Mutational analysis of a nanobody against a Chloroflexota DUF5615 protein

A helical surface that mixes small nonpolar side chains with long charged ones poses a chemical problem: a binder must cover the nonpolar patches while leaving the charges paired or solvated. The site examined here, on a DUF5615 domain-containing protein from a Chloroflexota bacterium, was of this kind. All structures and outcomes were computed predictions, and none was confirmed by experiment.

Target sequence: MNIFVDENVPLQIVALLRAEGYQVEYVMRQVEDRIILENAYKQRALLITSDKDFERLVLDERKPTAGILLLRVSRTIPIRDRAKILVDVLKHRKNELQGAFTTLTEAIIDIRRPLP

Starting nanobody: QVQLVESGGGLVQAGGSLRLSCAASGITSSDYFMGWYRQAPGKERELVAGILAGLDFTYYADSVKGRFTISRDNAKNTVYLQMNSLKPEDTAVYYCAALSNGPYYTRYWGQGTQVTVSS

Predicted starting complex, target first:
Amino acid sequence: MNIFVDENVPLQIVALLRAEGYQVEYVMRQVEDRIILENAYKQRALLITSDKDFERLVLDERKPTAGILLLRVSRTIPIRDRAKILVDVLKHRKNELQGAFTTLTEAIIDIRRPLP
Amino acid sequence: QVQLVESGGGLVQAGGSLRLSCAASGITSSDYFMGWYRQAPGKERELVAGILAGLDFTYYADSVKGRFTISRDNAKNTVYLQMNSLKPEDTAVYYCAALSNGPYYTRYWGQGTQVTVSS
Repeated sequence: MNIFVDENVPLQIVALLRAEGYQVEYVMRQVEDRIILENAYKQRALLITSDKDFERLVLDERKPTAGILLLRVSRTIPIRDRAKILVDVLKHRKNELQGAFTTLTEAIIDIRRPLP
Repeated sequence: QVQLVESGGGLVQAGGSLRLSCAASGITSSDYFMGWYRQAPGKERELVAGILAGLDFTYYADSVKGRFTISRDNAKNTVYLQMNSLKPEDTAVYYCAALSNGPYYTRYWGQGTQVTVSS
């Protein structure tokens, strides 16, 4: 699985994802969200981000995606536990993430798909 | 040239302990994510424990949490895996790995050390 991350994803999380064998690339800086989304789709990459603006592009404008995971786990949770929550989701819920707009918190995983 | 040299493997009875060492050269291990992986015959290699000392970050797989401890000695440029309460299912070849952090990454592997836990 290819993964794109923005610069706001903590280094500890990126390091753990790479250690788990995921191919992780940073998105290009200073590039419009539409272009970021298009590039992620071309690479069949899951986009992990804290940028909610992708919600509109996927759910309202129905732009193609291989999946977006909005990372919203509380900063009051230690980084090692936040990293583990994400890795566990990638390992056990991978098929549900494909093509979806997913919001991940410490309490829930909210999986949404655009209407046909 | 980057080298990672593992040592400390061996045969031990269930319930016993071993301490693995990974001596690094050609890198400063505190600048890297240092991980211990294991691979049993016919299984995929799995991350067991990791340390990113520059960010005070450690990680453990659920199967070893509470039994294994990763640590580092900066003076010796060496990473350790203390393995306590060993079980037969811990039997594997254990590999040390170093992964660069940041926007570019490279992975280096040691040659591995066998750990065998008898019933």

Numbering is sequential along each chain, and all mutations were in the binder. Each variant was compared with its parent, the best design at that point.

Initially, binder F33, Y37 and L99 gathered around target A19, CDR3 engaged target R18, and CDR2 reached across two target helices. In the binder's framework, L47 lay against target E20, and D62 formed a salt bridge with target K84.

The first variant combined L52F, L99P and R107D and ranked far worse than the starting design. In the parent, the two leucines covered target Q12, R18 and A19, and binder R107 hydrogen-bonded to the backbone of target R18. The variant could not be placed reliably. Proline may have distorted CDR3, although its effect was not isolated.

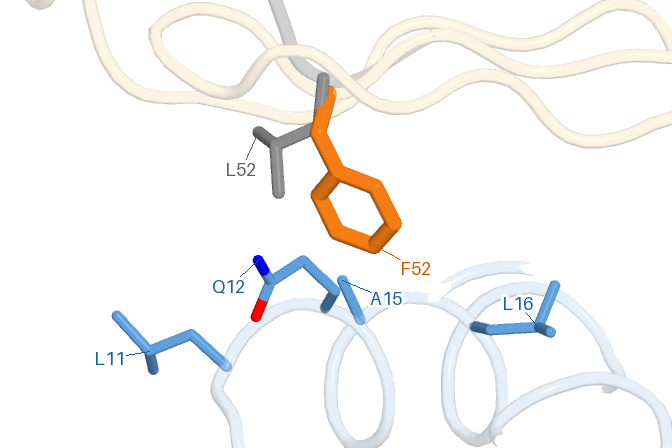
L52F is overlaid on the parent's pose near target L11, Q12, A15 and L16, with the old side chain gray, the new one orange and target residues blue. The close-ups each come from a single predicted structure, whose polar contacts are dashed; some don't hold up in repeat predictions, and the text doesn't count them.

With Y59H, L99E and P103F, predicted binding was far weaker, and no dependable complex emerged. Binder Y59 had rested on target L16 and hydrogen-bonded to target E20, which the shorter histidine might not reach. Glutamate at position 99 would also bring a charge against the methyl group of target A19.

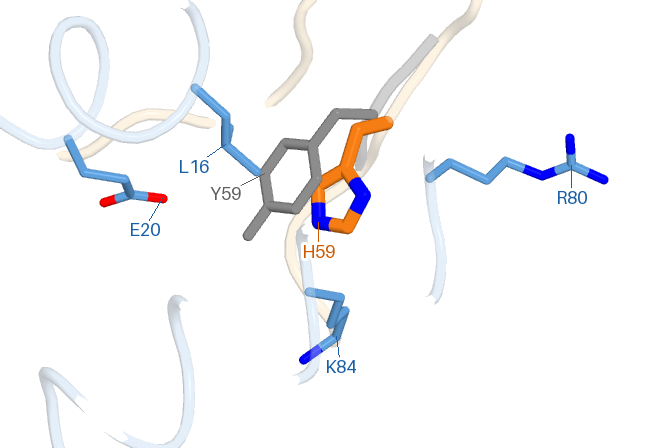
Y59H is overlaid on the parent's pose beside target L16, E20, R80 and K84.

The F57V and G102S variant was expected to be a far weaker binder. The ring of binder F57 had spanned target Q12, I79, R80 and A83, and the backbone of binder G102 had hydrogen-bonded to target R18. The new binding mode was uncertain, but valine was probably too small to bridge both helices.

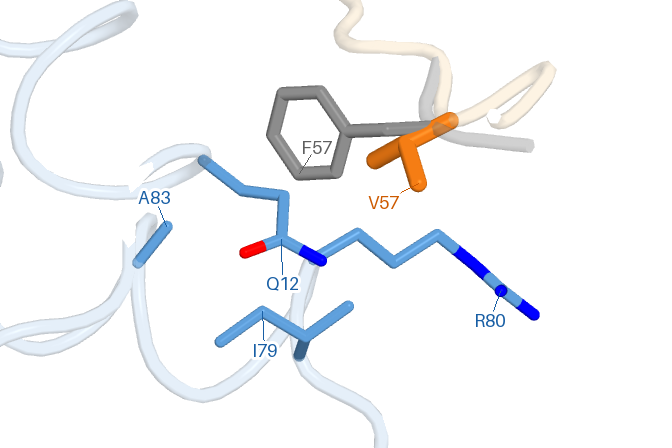
F57V is shown in the parent's pose among target Q12, I79, R80 and A83.

Introducing L52Y, L55F and G102D gave a far worse ranking, with no reliable placement. Both leucines had lain against target Q12, where two aromatic rings may have been crowded. Any attraction between the new aspartate and target R18 evidently did not compensate.

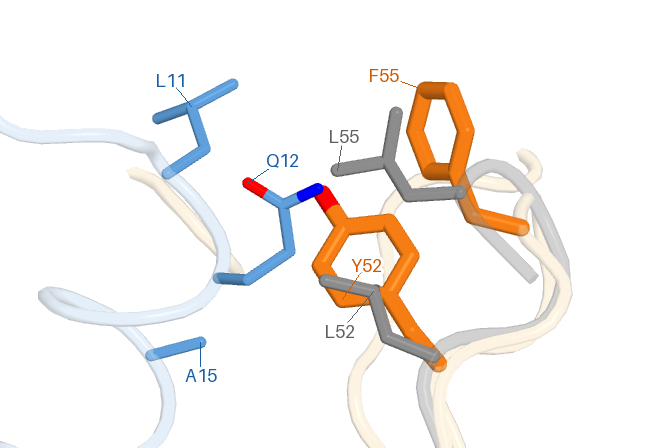
L52Y and L55F are superimposed on the parent's pose near target L11, Q12 and A15.

The combination of T58I, Y104S and Y105F ranked better and became the parent. Binder position 58 still only grazed target R80, position 104 still had no stable contact, and F105 lay against target R18 as tyrosine had. Binder L52 lost its packing against target Q12. These contacts did not explain the gain, though they suggested that the hydroxyl at position 105 was dispensable.

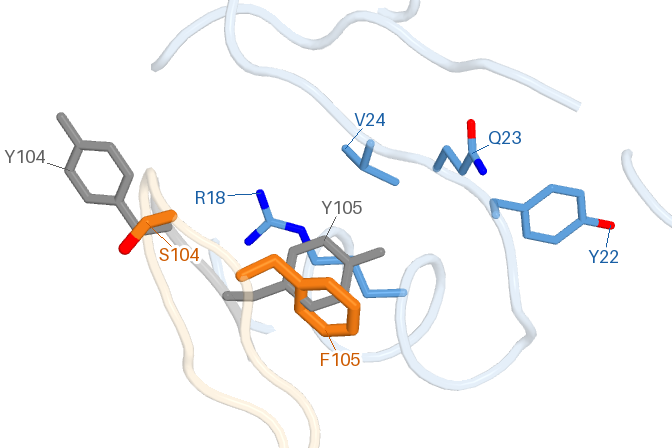
Y105F and Y104S are shown with target R18, Y22, Q23 and V24.

Predicted binding was weaker with S104D and F105Y. The restored tyrosine kept its packing on target R18 and added a hydrogen bond to that residue's backbone, while binder D104 made no lasting contact. The new bond may not have repaid the cost of desolvating the hydroxyl, or aspartate may have altered the loop.

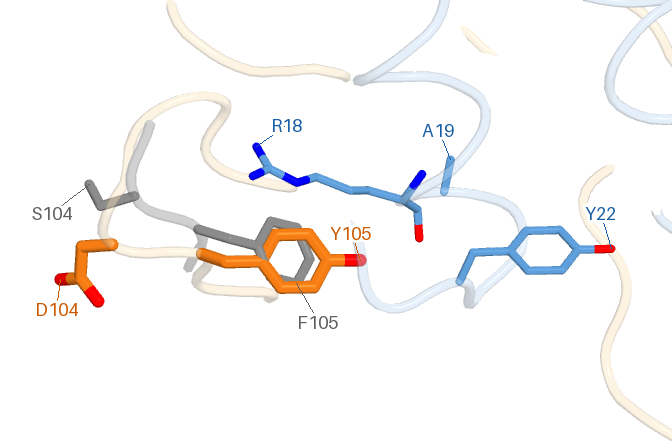
F105Y and S104D appear with target R18, A19 and Y22.

A variant carrying F33I and F57Q ranked far worse and had no well-defined position on the target. Binder F33 had covered target A15 and A19, and binder F57 now reached target L16 as well as its earlier partners. Removing both rings probably cost much of the nonpolar contact surface.

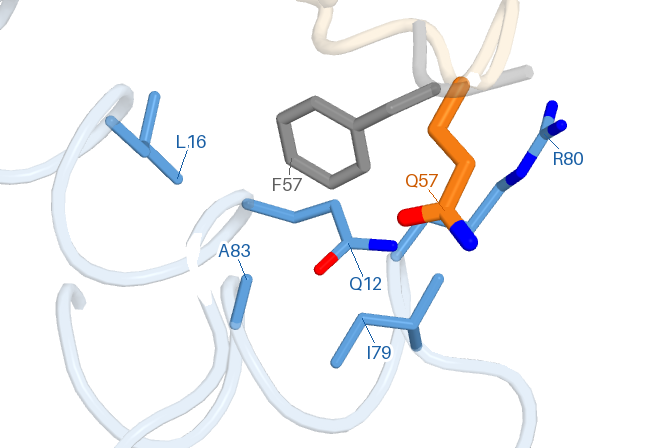
F57Q is overlaid on the parent's pose among target Q12, L16, I79, R80 and A83.

Together, F33Y, G102Y and P103H made predicted binding far weaker. No trustworthy complex was available to show why. The added hydroxyl at position 33 may have lacked a partner over target A15 and A19, and the bulkier CDR3 may have disturbed the backbone hydrogen bond from binder G102 to target R18.

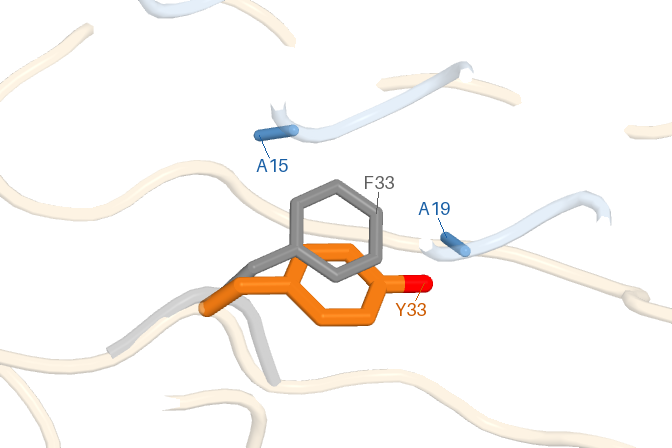
F33Y is shown in the parent's pose beside target A15 and A19.

Y59L with S100D was expected to give a far weaker binder, and its placement was uncertain. Leucine could in principle cover target L16, but could not replace the tyrosine's hydrogen bond to target E20. Binder S100 had only brushed target R18, making position 59 the likelier cause, consistent with the earlier variant containing Y59H.

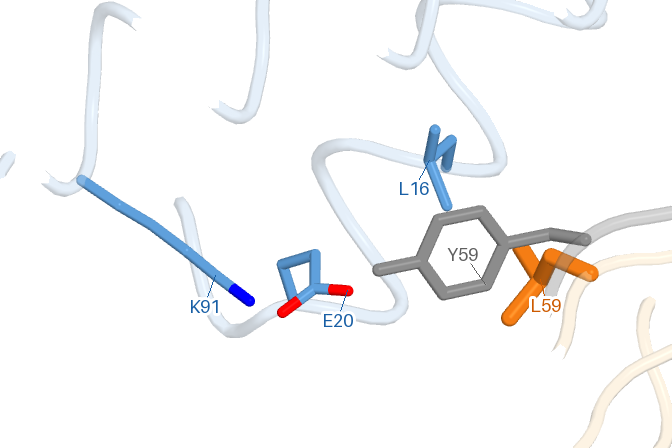
Y59L is shown with target L16, E20 and K91.

For G54S and R107A, predicted binding was stronger, and both mutations were carried forward. Binder position 54 had no stable contact before or after, and alanine gave up the arginine's hydrogen bond to the backbone of target R18. In the new parent, the backbone of binder P103 hydrogen-bonded to target R18, binder L47 reached target A19, and binder L55 reached target L11. Removing a positive charge near target R18 may have helped CDR3 settle. However, serine could also have contributed, and R107D had removed that charge in an unfavorable combination.

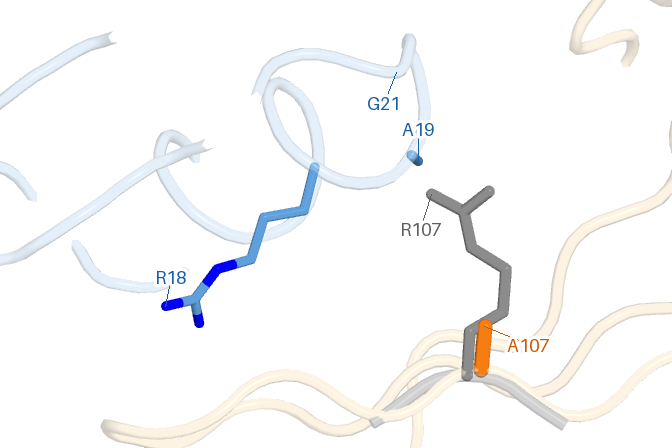
R107A appears with target R18, A19 and G21.

The D56R, L99I and F105I variant ranked worse than this new parent. The isoleucines kept the respective contacts with target A19 and R18, and binder R56 found no steady partner, but binder L47 no longer lay against target A19. The β-branched side chains may have fitted less closely and shifted the nanobody.

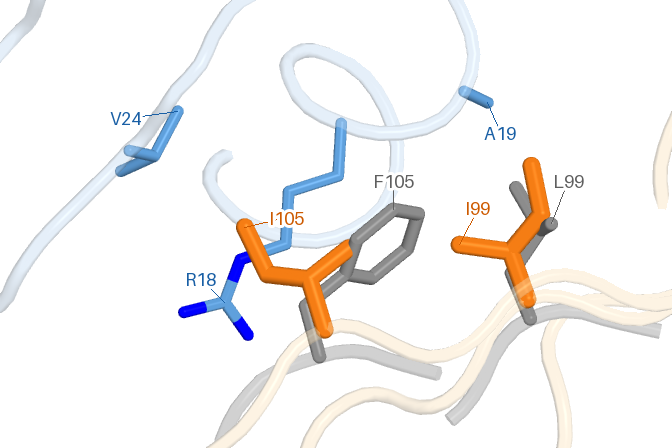
F105I and L99I are shown with target R18, A19 and V24.

L99W, N101M and F105W weakened predicted binding. The tryptophans retained the contacts with target A19 and R18, methionine packed against target L11 and A15, and binder F33 gained target L16. Binder L47 again lost target A19. Added nonpolar contact was therefore not sufficient, perhaps because the larger residues changed how the framework sat.

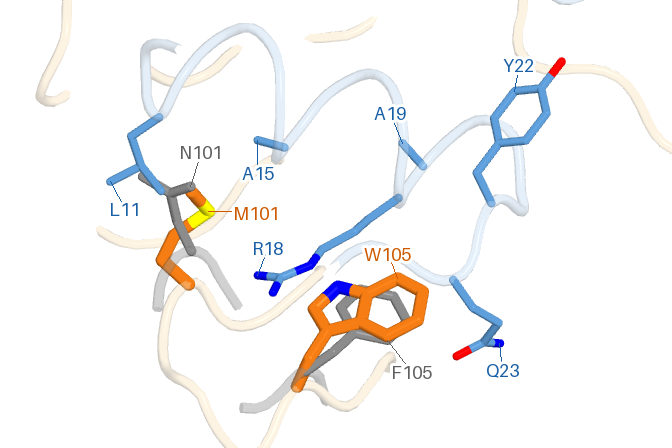
F105W and N101M appear with target L11, A15, R18, A19, Y22 and Q23.

Pairing L55R with F105L produced a far worse ranking and no reliable complex. Binder L55 had covered target L11 and Q12, a patch offering arginine no countercharge. Leucine at position 105 also removed a flat ring from target R18, although the variant with isoleucine there had stayed in place, which cast more suspicion on L55R.

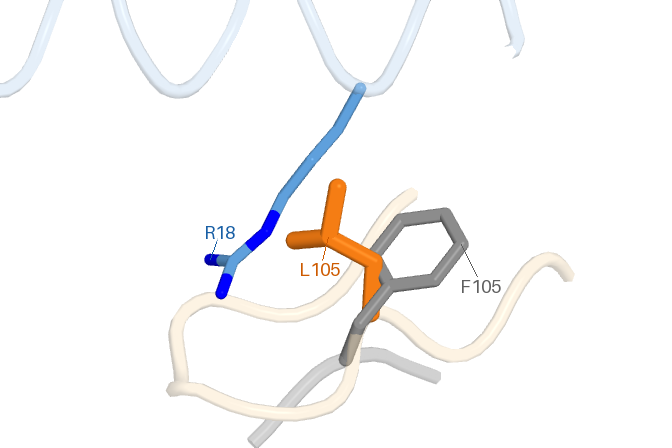
F105L is overlaid on the parent's pose beside target R18.

The variant with L52M and F105Y was expected to be a weaker binder. Methionine, like leucine, only skimmed target A15. Tyrosine again hydrogen-bonded to the backbone of target R18 and binder N101 gained target A15, but binder L47 and F57 lost target A19 and A83, respectively. Both returns to tyrosine had thus accompanied a decline, suggesting a preference for phenylalanine, although neither was tested alone.

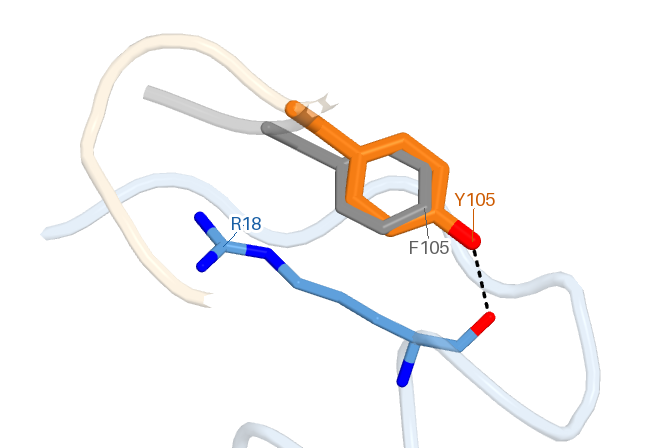
F105Y is shown beside target R18.

Predicted binding was far weaker after F33Y and L55H, and the binding mode was unresolved. Binder F33 had rested on target A19, and binder L55 on target L11 and Q12. Each mutation added polarity to a largely nonpolar contact, so either could have carried a desolvation penalty.

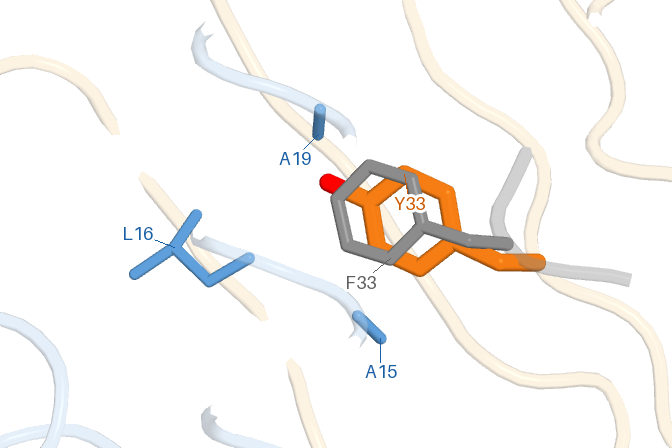
F33Y is superimposed on the parent's pose near target A15, L16 and A19.

L52F, L55I and G102M together ranked far worse, leaving no credible placement. Binder L52 had made only marginal contact with target A15, while binder L55 covered target L11 and Q12. Both replacements were hydrophobic, which pointed to a problem of shape in CDR2 or to disruption of the bond between binder G102 and target R18.

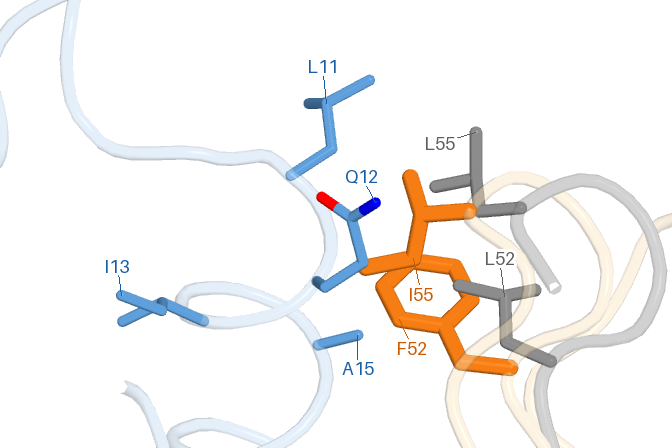
L55I and L52F are shown in the parent's pose with target L11, Q12, I13 and A15.

A nanobody bearing L55T, I58W and S100Q was expected to bind far more weakly and could not be positioned with confidence. Binder I58 and S100 had been peripheral, grazing target R80 and R18. Threonine may have been too short to cover target L11 and Q12, though added bulk at the other positions could also have interfered.

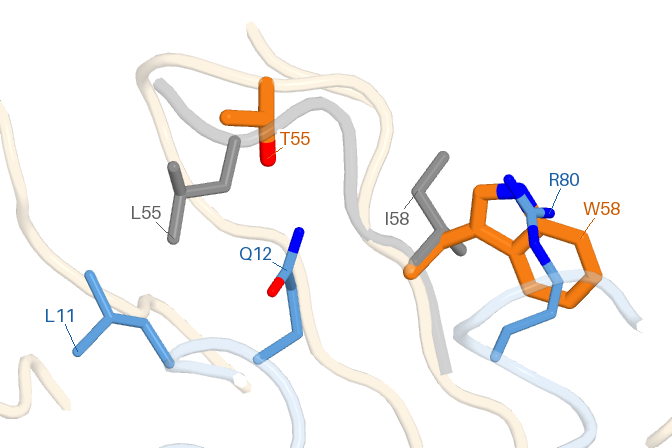
L55T and I58W are overlaid on the parent's pose near target L11, Q12 and R80.

The L55Q, L99V and G102K variant ranked worse. Glutamine preserved the contacts with target L11 and Q12, and valine touched target R18 and A19. Binder position 102 lost its backbone hydrogen bond to target R18 while binder N101 gained one, so glycine was not essential for a defined complex. Binder L47 and F57 lost target A19 and A83, respectively, which may explain the decline.

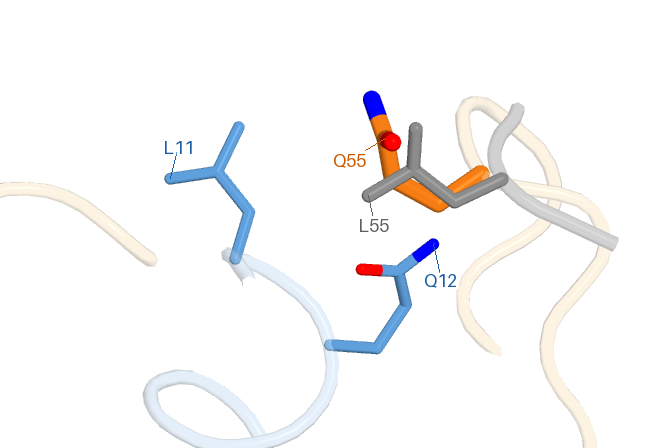
L55Q is shown with target L11 and Q12.

The best design overall carried G54S, T58I, Y104S, Y105F and R107A. It ranked far better than the starting nanobody, and its interface was predicted with moderate confidence.

Final nanobody: QVQLVESGGGLVQAGGSLRLSCAASGITSSDYFMGWYRQAPGKERELVAGILASLDFIYYADSVKGRFTISRDNAKNTVYLQMNSLKPEDTAVYYCAALSNGPSFTAYWGQGTQVTVSS

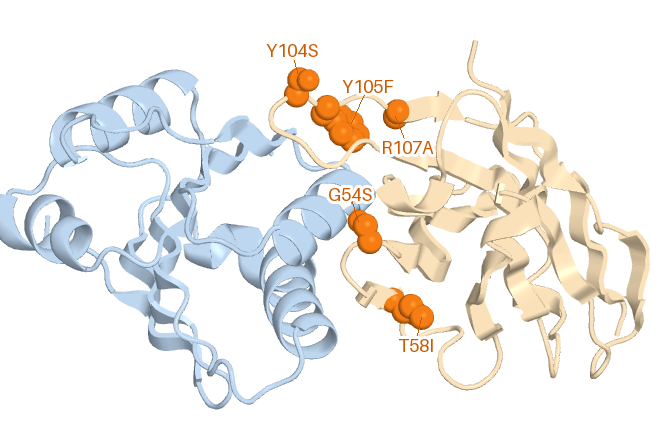
The final complex is shown with the target pale blue, the binder pale orange and the side chains that differ from the start as orange spheres.

Overall, the predictions favored a binder with phenylalanine at 57 to bridge the target helices, tyrosine at 59 to cover target L16 and bond to target E20, and leucine at 55 over target L11 and Q12. Around target A19, they favored nonpolar packing from binder F33, L47 and L99, alongside a hydrogen bond from binder Y37 to the target backbone. Target R18 was best served by the ring of binder F105 and the backbones of binder G102 and P103, with a small, neutral residue at 107. Binder D62 kept its salt bridge with target K84, despite the like charge of target D88 nearby.

Because mutations always came in groups, these preferences remain inferences. The predictions argued against removing the rings at binder positions 33, 57 and 59, adding polarity at 33, 55 or 99, and replacing G102. Extra bulk or an extra hydrogen bond in CDR3 brought no predicted advantage over preserving the existing packing.